Researcher: Which surface does this nanobody cover on its target, protease synthase and sporulation negative regulatory protein PAI 1 from Bacteroidota?

Target: MAELCHDESEFYFAVLENNVIGYLKINTGQAQTENQSLQALEIERIYVLQEFHGRKVGQLLFEKALALAQKKAVSFIWLGVWEKNSRAINFYRKNGFVAFDKHIFQLGDDKQIDIMMKKTIQLQHG

Starting nanobody: QVQLQESGGGLVQAGGSLRLSCAASGILFSDANVAWYRQTPGKQRERIAIIIGTFPPVYVDSVKGRFTISRDDAKNTMYLQMNSLIPEDTAVYYCNLQQIPGHRGLDFWGRGTQVTVSS

Folding the sequences together gives this model.
Amino acid sequence: MAELCHDESEFYFAVLENNVIGYLKINTGQAQTENQSLQALEIERIYVLQEFHGRKVGQLLFEKALALAQKKAVSFIWLGVWEKNSRAINFYRKNGFVAFDKHIFQLGDDKQIDIMMKKTIQLQHG
Amino acid sequence: QVQLQESGGGLVQAGGSLRLSCAASGILFSDANVAWYRQTPGKQRERIAIIIGTFPPVYVDSVKGRFTISRDDAKNTMYLQMNSLIPEDTAVYYCNLQQIPGHRGLDFWGRGTQVTVSS
Repeated sequence: MAELCHDESEFYFAVLENNVIGYLKINTGQAQTENQSLQALEIERIYVLQEFHGRKVGQLLFEKALALAQKKAVSFIWLGVWEKNSRAINFYRKNGFVAFDKHIFQLGDDKQIDIMMKKTIQLQHG
Repeated sequence: QVQLQESGGGLVQAGGSLRLSCAASGILFSDANVAWYRQTPGKQRERIAIIIGTFPPVYVDSVKGRFTISRDDAKNTMYLQMNSLIPEDTAVYYCNLQQIPGHRGLDFWGRGTQVTVSS
């Protein structure tokens, strides 16, 4: 039976002993939260429960996003990250992301700057 | 300014029930994780229940089957229904809002509400 859903906004879970401990949310096509290329994949969120930090769960979820980007043949992955979230910025830099823009995000009365980051995807051969 | 305010704490006899509420202002619950923590004196805060995004709640073993976390995004409020209370549930209870849209890495905390369960 073929999968009947085509979803441009997708969730993927990390599960331990039947409990969700983290998740990945990605957007493609028209589901992307900002006006980017249709040949791009947005990582909207990687979330990991605090007691599982330092156990490579975030890296596993990112590697899922990378595999999906390759399967979907996108040209790049992009995301926005709060400029003061140095842990996340360092995580993405280690994974080959580079900053390319800054956007303002309004959080209540607070104007925050997001660093827009992207990683170019090389197509798999064979 | 983001504020979270708990209510509904108090003194209750063992076996009784309480319903805690946590109202938010200055931020919407949409796309956030909502959680309840509790703390006894001299110990670290312990997360006892969380709703991750739109997924089913996760509980620590000590409260499973007795406590229920829920959220009402229209009222910008989350709840903790606590049934079959025992003296070991005595603590200050805090609501917590995590993971605002985008990669923020921010937590917001309420001021806490005392729950005391007498034997």

Modeller: Mostly strands. The nanobody's CDR2 lies against the target's F13, V20, Y23, Y47 and L49, CDR1 sits by E44 and R45, and CDR3 reaches W82, Y92 and F105. Numbering is sequential along each chain. All structures and binding effects here come from prediction, with no laboratory measurement.

Researcher: What does N33H/R104W do to the nanobody?

Modeller: It scores below the starting sequence and is dropped. Originally, N33 in CDR1 rests on the target's Y47, while R104 in CDR3 forms a salt bridge with its D114. Tryptophan cannot supply that charge, but the mutant's placement is too uncertain to blame either mutation.

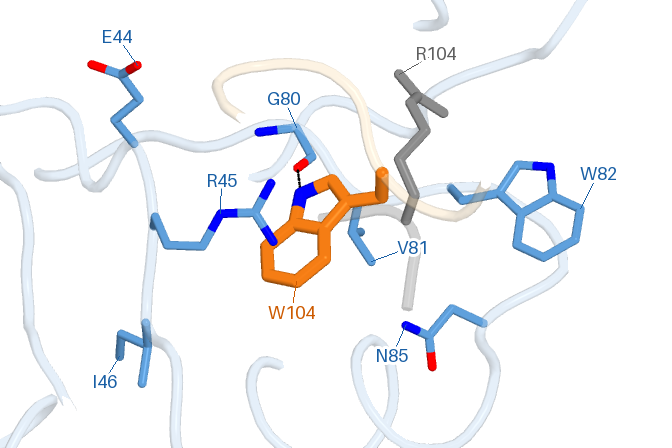
R104W near the target's R45, W82 and N85, with the old side chain gray, the new one orange and target residues blue. Only one of the repeated predictions is pictured each time, with dashes for its possible hydrogen bonds; the description keeps to bonds found in a majority of the models.

Researcher: And Q98L/G102Y, both in CDR3?

Modeller: Predicted affinity decreases, so the parent sequence stays. Leucine cannot make Q98's hydrogen bond to the target's Y47, and tyrosine adds bulk where G102 grazes its E44 and G80. With no reliable model of the complex, either cause is conjecture.

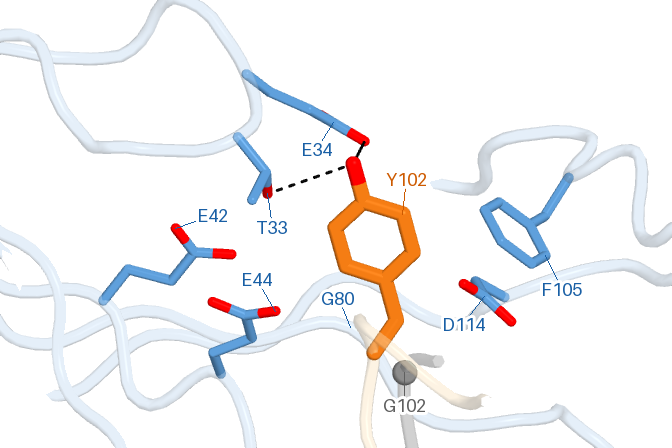
G102Y with the target's E34, E44 and G80.

Researcher: What about D31E/G53L?

Modeller: Computed binding goes up, and this becomes the parent sequence. In CDR1, D31 offers the target's R45 a backbone hydrogen bond. The longer glutamate forms salt bridges with both K25 and R45, though it remains near the like-charged E44. In CDR2, leucine replaces a glycine with no steady contact and packs against the target's F11 and Y23. Both plausibly help.

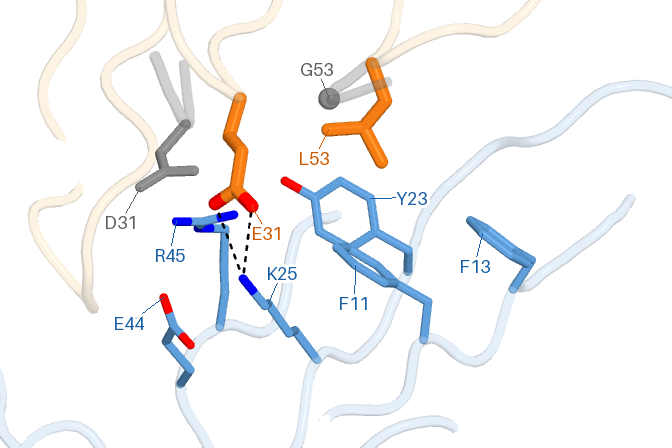
D31E and G53L with the target's F11, Y23, K25 and R45.

Researcher: How does H103M/R104L/L106A fare?

Modeller: It scores far below the parent sequence and is discarded. The binder's H103 hydrogen-bonds to the target's G80 and Y92, R104 pairs with D114, and L106 leans on W82. Removing polar groups and shortening the leucine may disturb too much of CDR3 at once, but no dependable arrangement emerges to show it.

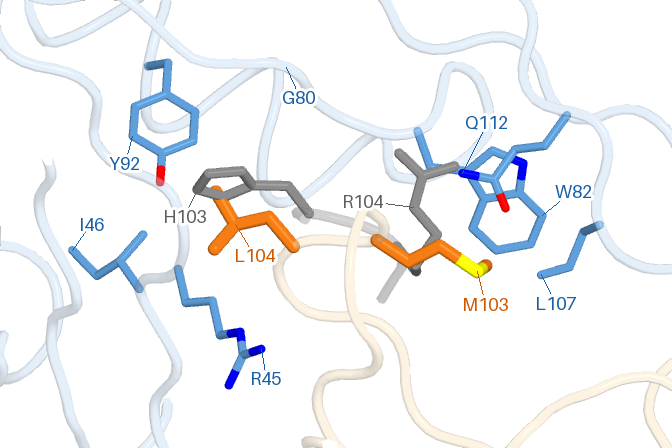
H103M and R104L with the target's G80, W82 and Y92.

Researcher: And F55L/R104E?

Modeller: Predicted affinity is essentially unchanged, so neither is kept. In CDR2, leucine covers the target's F13 and V20 just as phenylalanine does. The binder's E104 loses all of arginine's steady contacts, including the D114 salt bridge. That bridge seems dispensable, although new packing elsewhere may compensate.

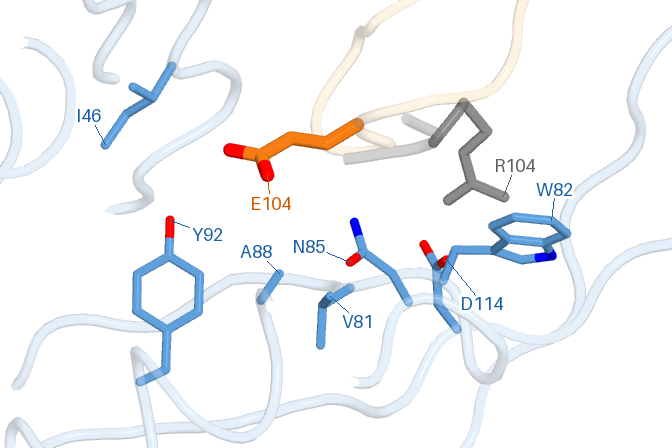
R104E with the target's W82, N85 and D114.

Researcher: What happens with P101Y alone?

Modeller: Computed binding holds level, and proline stays. Either ring at this CDR3 position packs against the target's F105. Elsewhere the binder gains some packing but loses contacts with the target's W82, perhaps an even trade.

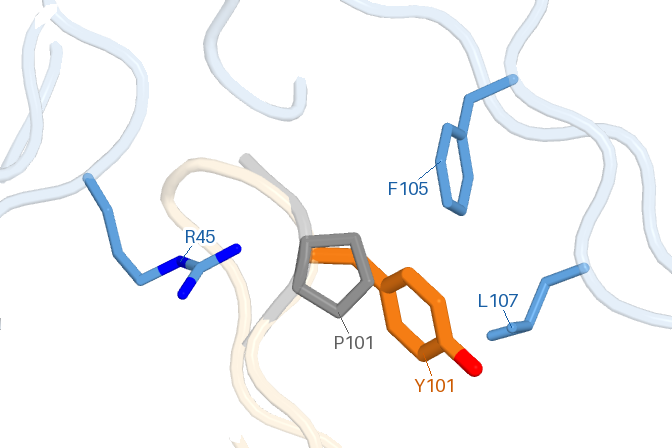
P101Y beside the target's F105 and L107.

Researcher: What of P56Y/I100F?

Modeller: The pair is predicted to stabilize the complex, and both carry forward. In CDR3, I100 only brushes the target's R45, whereas phenylalanine packs against R45 and Y47. An aromatic face suits both arginine's flat, charged end and another ring. Position 56 in CDR2 has no steady contact before or after in this model, so F100 is the likelier contributor, though it is not tested alone.

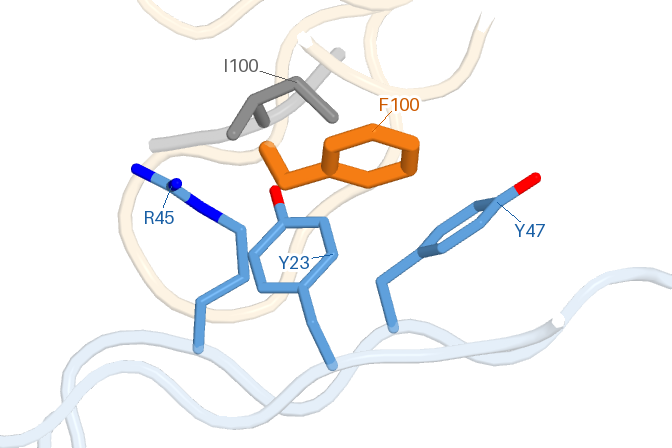
I100F with the target's R45 and Y47.

Researcher: And N33D/L53V/R104S?

Modeller: Predicted affinity decreases sharply, so the mutant is set aside. The binder's D33 gains a salt bridge to the target's R45, V53 still reaches its F11 and Y23, and S104 gives up arginine's bonds to Q112 and D114. The whole nanobody shifts, and its E31 loses both salt bridges. The new acid may compete with E31 for R45, so an added charge pair need not be a net gain.

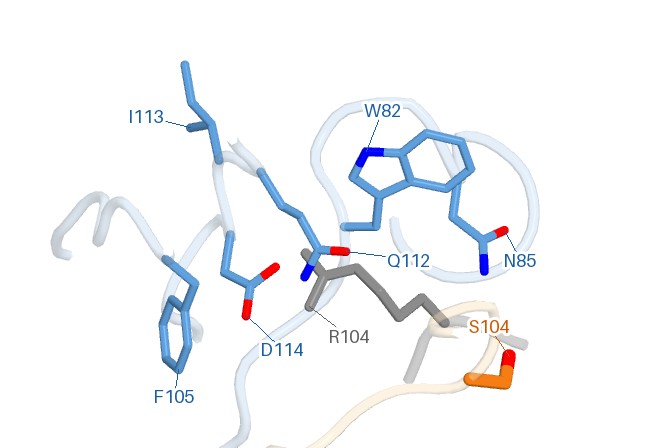
R104S with the target's W82, N85 and D114.

Researcher: What does G102L do?

Modeller: This mutant is predicted to bind more tightly and becomes the parent sequence. Glycine makes a backbone hydrogen bond with the target's W82, while leucine packs against its T33 and F105. The binder's F100 also gains a backbone hydrogen bond to the target's R45. Burying more nonpolar surface probably contributes.

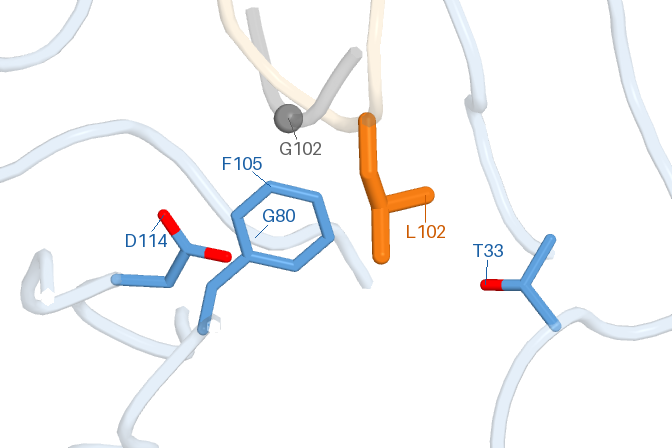
G102L with the target's T33 and F105.

Researcher: How about Y56E/P57L/L102Q?

Modeller: It is predicted to destabilize the complex greatly and is not kept. The binder's Y56 now lies on the target's F13 and V20, but glutamate retains only V20. L57 loses proline's faint touch on the target's N19, and Q102 leaves its T33 and F105. The nanobody moves, possibly because polar side chains suit those nonpolar surfaces poorly.

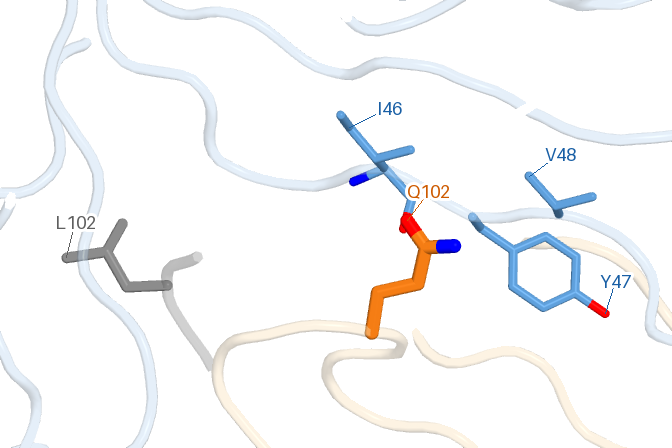
L102Q near the target's I46, Y47 and V48, with the old binder overlaid on the new pose.

Researcher: And N33H by itself?

Modeller: Computed binding goes down, so asparagine stays. N33 hydrogen-bonds to the target's Y47. Histidine bonds to Y23 instead and packs on both tyrosines, while the binder's F100 loses its backbone bond to the target's R45. The larger ring may nudge CDR3 out of place.

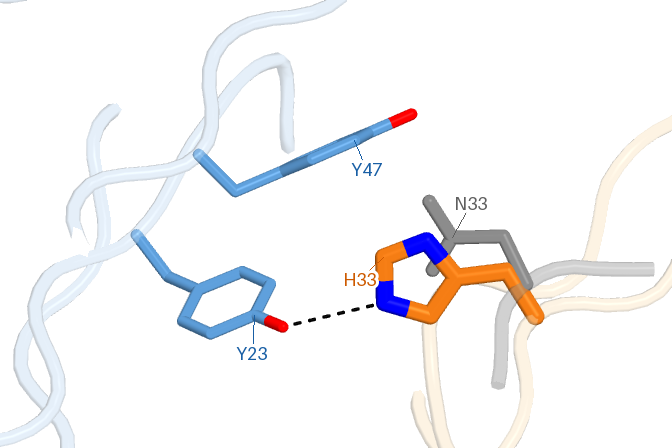
N33H with the target's Y23 and Y47.

Researcher: What about F29G/P101R/L102G?

Modeller: It scores above the parent sequence and replaces it. Position 29 in CDR1 has no steady contact either way, and R101 keeps proline's packing on the target's F105. The restored G102 trades leucine's packing for a backbone hydrogen bond to the target's R45, and the binder's H103 pairs backbones with its E44. Losing proline and regaining glycine may let CDR3 settle along that strand, so the preferred residue at 102 seems to depend on its neighbours.

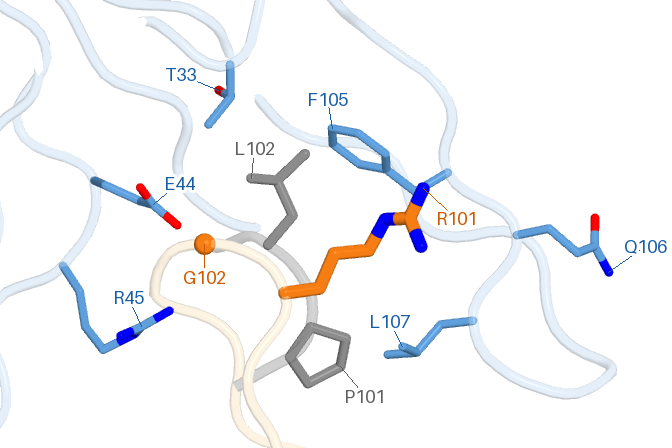
L102G and P101R with the target's E44, R45 and F105.

Researcher: And G102N in this setting?

Modeller: Predicted affinity hardly moves, and glycine is retained. Asparagine packs against the target's F105, which the binder's R101 releases. The backbone bonds to the target's R45 and E44 disappear, but CDR3 gains packing on its Q112 and D114, apparently balancing the loss.

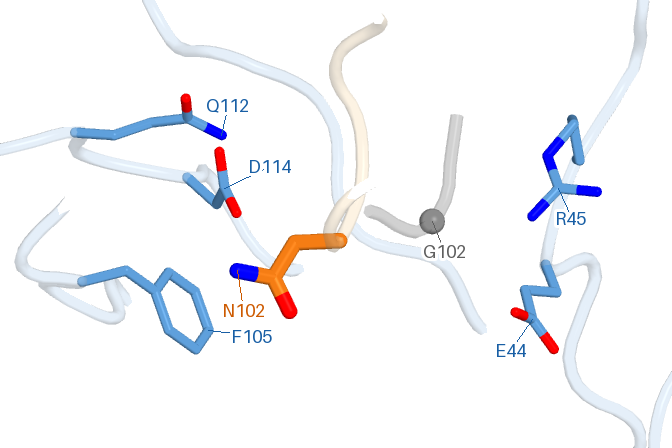
G102N with the target's E44, R45 and F105.

Researcher: How does E31T/I52L/G102Y compare?

Modeller: It is predicted to bind more weakly, leaving the parent sequence in place. T31 hydrogen-bonds to the target's R45 but cannot form glutamate's salt bridges. In CDR2, L52 keeps the target's Y23 and Y47 while losing V20 and L49. Y102 finds new partners, including a hydrogen bond to the target's E34, yet these seem not to repay the losses.

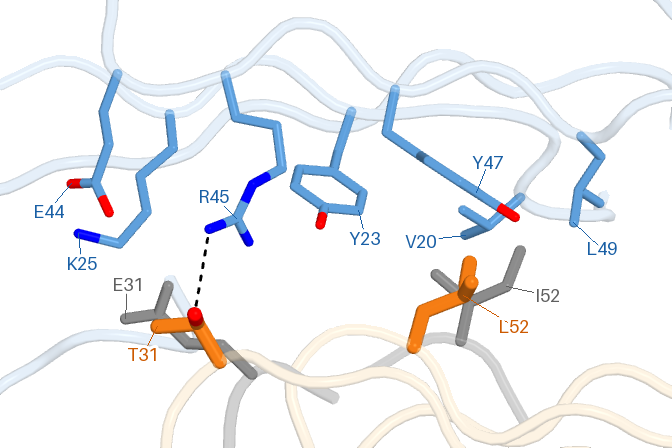
E31T and I52L with the target's V20, K25, R45 and L49.

Researcher: What about F55S/H103Q/R104S?

Modeller: Predicted affinity increases, and all three carry forward. Position 55 now has no steady contact with either side chain. Q103 keeps histidine's backbone pairing with the target's E44 and packing on R45, and swaps bonds to G80 and W82 for one to Y92. S104 merely skims the target's W82 and L107, where arginine packs. The binder's I52 also reaches the target's I21, but the contacts do not clearly explain the gain.

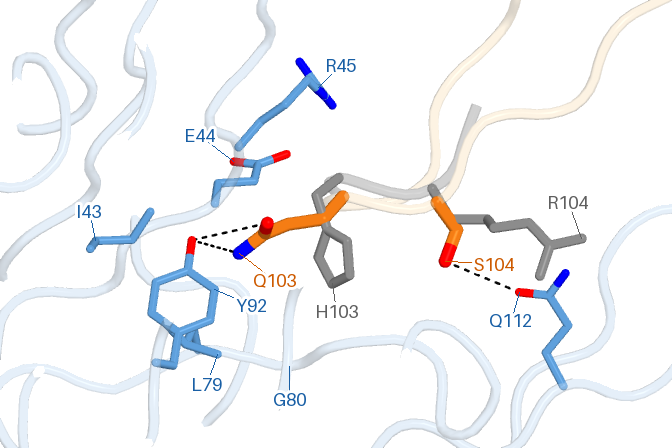
H103Q and R104S with the target's E44, R45 and Y92.

Researcher: And L106R?

Modeller: It scores about level with the parent sequence and is not adopted. Leucine in CDR3 packs against the target's L107, which arginine scarcely reaches, so that contact probably matters little.

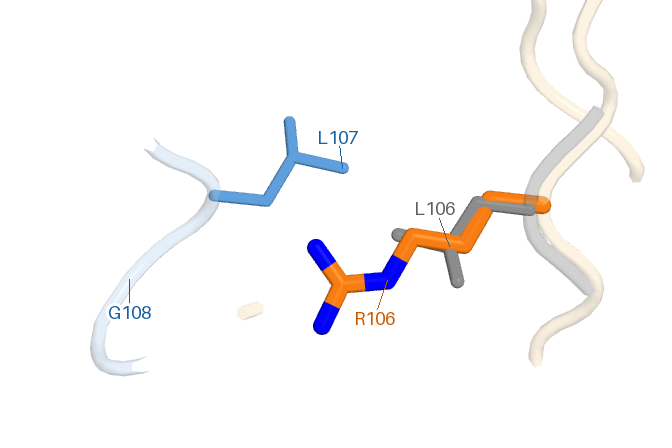
L106R beside the target's L107 and G108.

Researcher: What does I52P/P57E do?

Modeller: Computed binding goes down steeply, and the mutant is dropped. The binder's I52 spans the target's V20, I21, Y23, Y47 and L49, whereas proline keeps only V20. Its Y56 also leaves the target's F13. Position 57 just grazes the target's N19 either way, so losing isoleucine is the likelier cause.

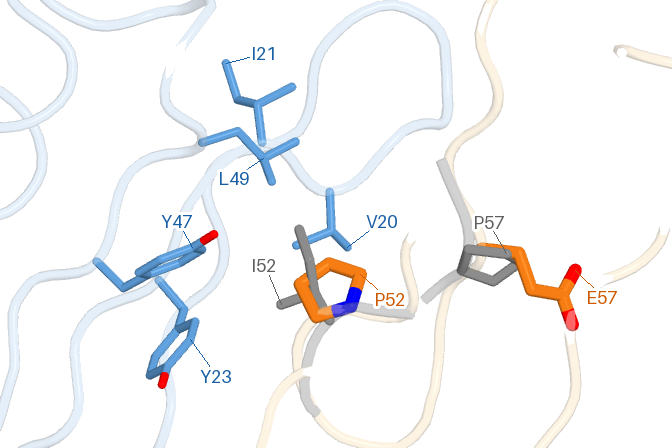
I52P and P57E with the target's V20, Y23, Y47 and L49.

Researcher: Which design comes out best overall?

Modeller: The one carrying F29G/D31E/G53L/F55S/P56Y/I100F/P101R/H103Q/R104S. It scores far above the start, and its interface is confidently predicted.

Final nanobody: QVQLQESGGGLVQAGGSLRLSCAASGILGSEANVAWYRQTPGKQRERIAIIILTSYPVYVDSVKGRFTISRDDAKNTMYLQMNSLIPEDTAVYYCNLQQFRGQSGLDFWGRGTQVTVSS

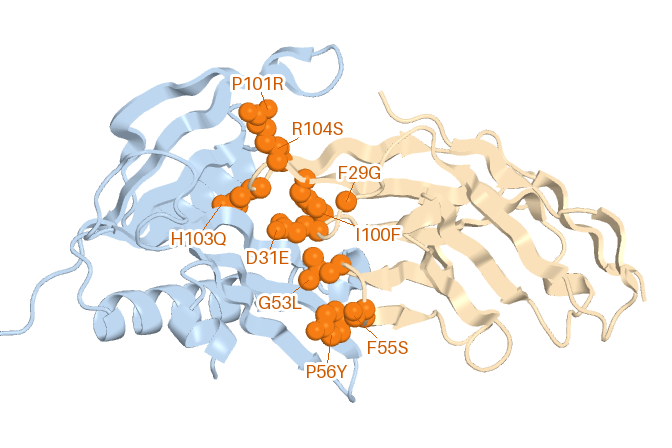
The final complex, with the target pale blue, the binder pale orange and side chains that differ from the start as orange spheres.

Researcher: So what does this target want from a binder?

Modeller: The predictions favor nonpolar CDR2 side chains, I52, L53 and Y56, over the target's patch around F11, F13, V20 and Y23. They favor glutamate at binder position 31 to reach the target's K25 and R45, a compact asparagine at 33 to bond with Y47, and an aromatic ring at 100 against R45 and Y47. In CDR3, G102 and Q103 bond to the target's E44 and R45, with Q103 also reaching Y92. Binder positions 55, 104 and 106 look tolerant.

Avoid histidine at 33. With less certainty, since these mutations come in groups, also avoid a second acid at 33, losing the charge at 31, replacing I52, or putting an acid at 56.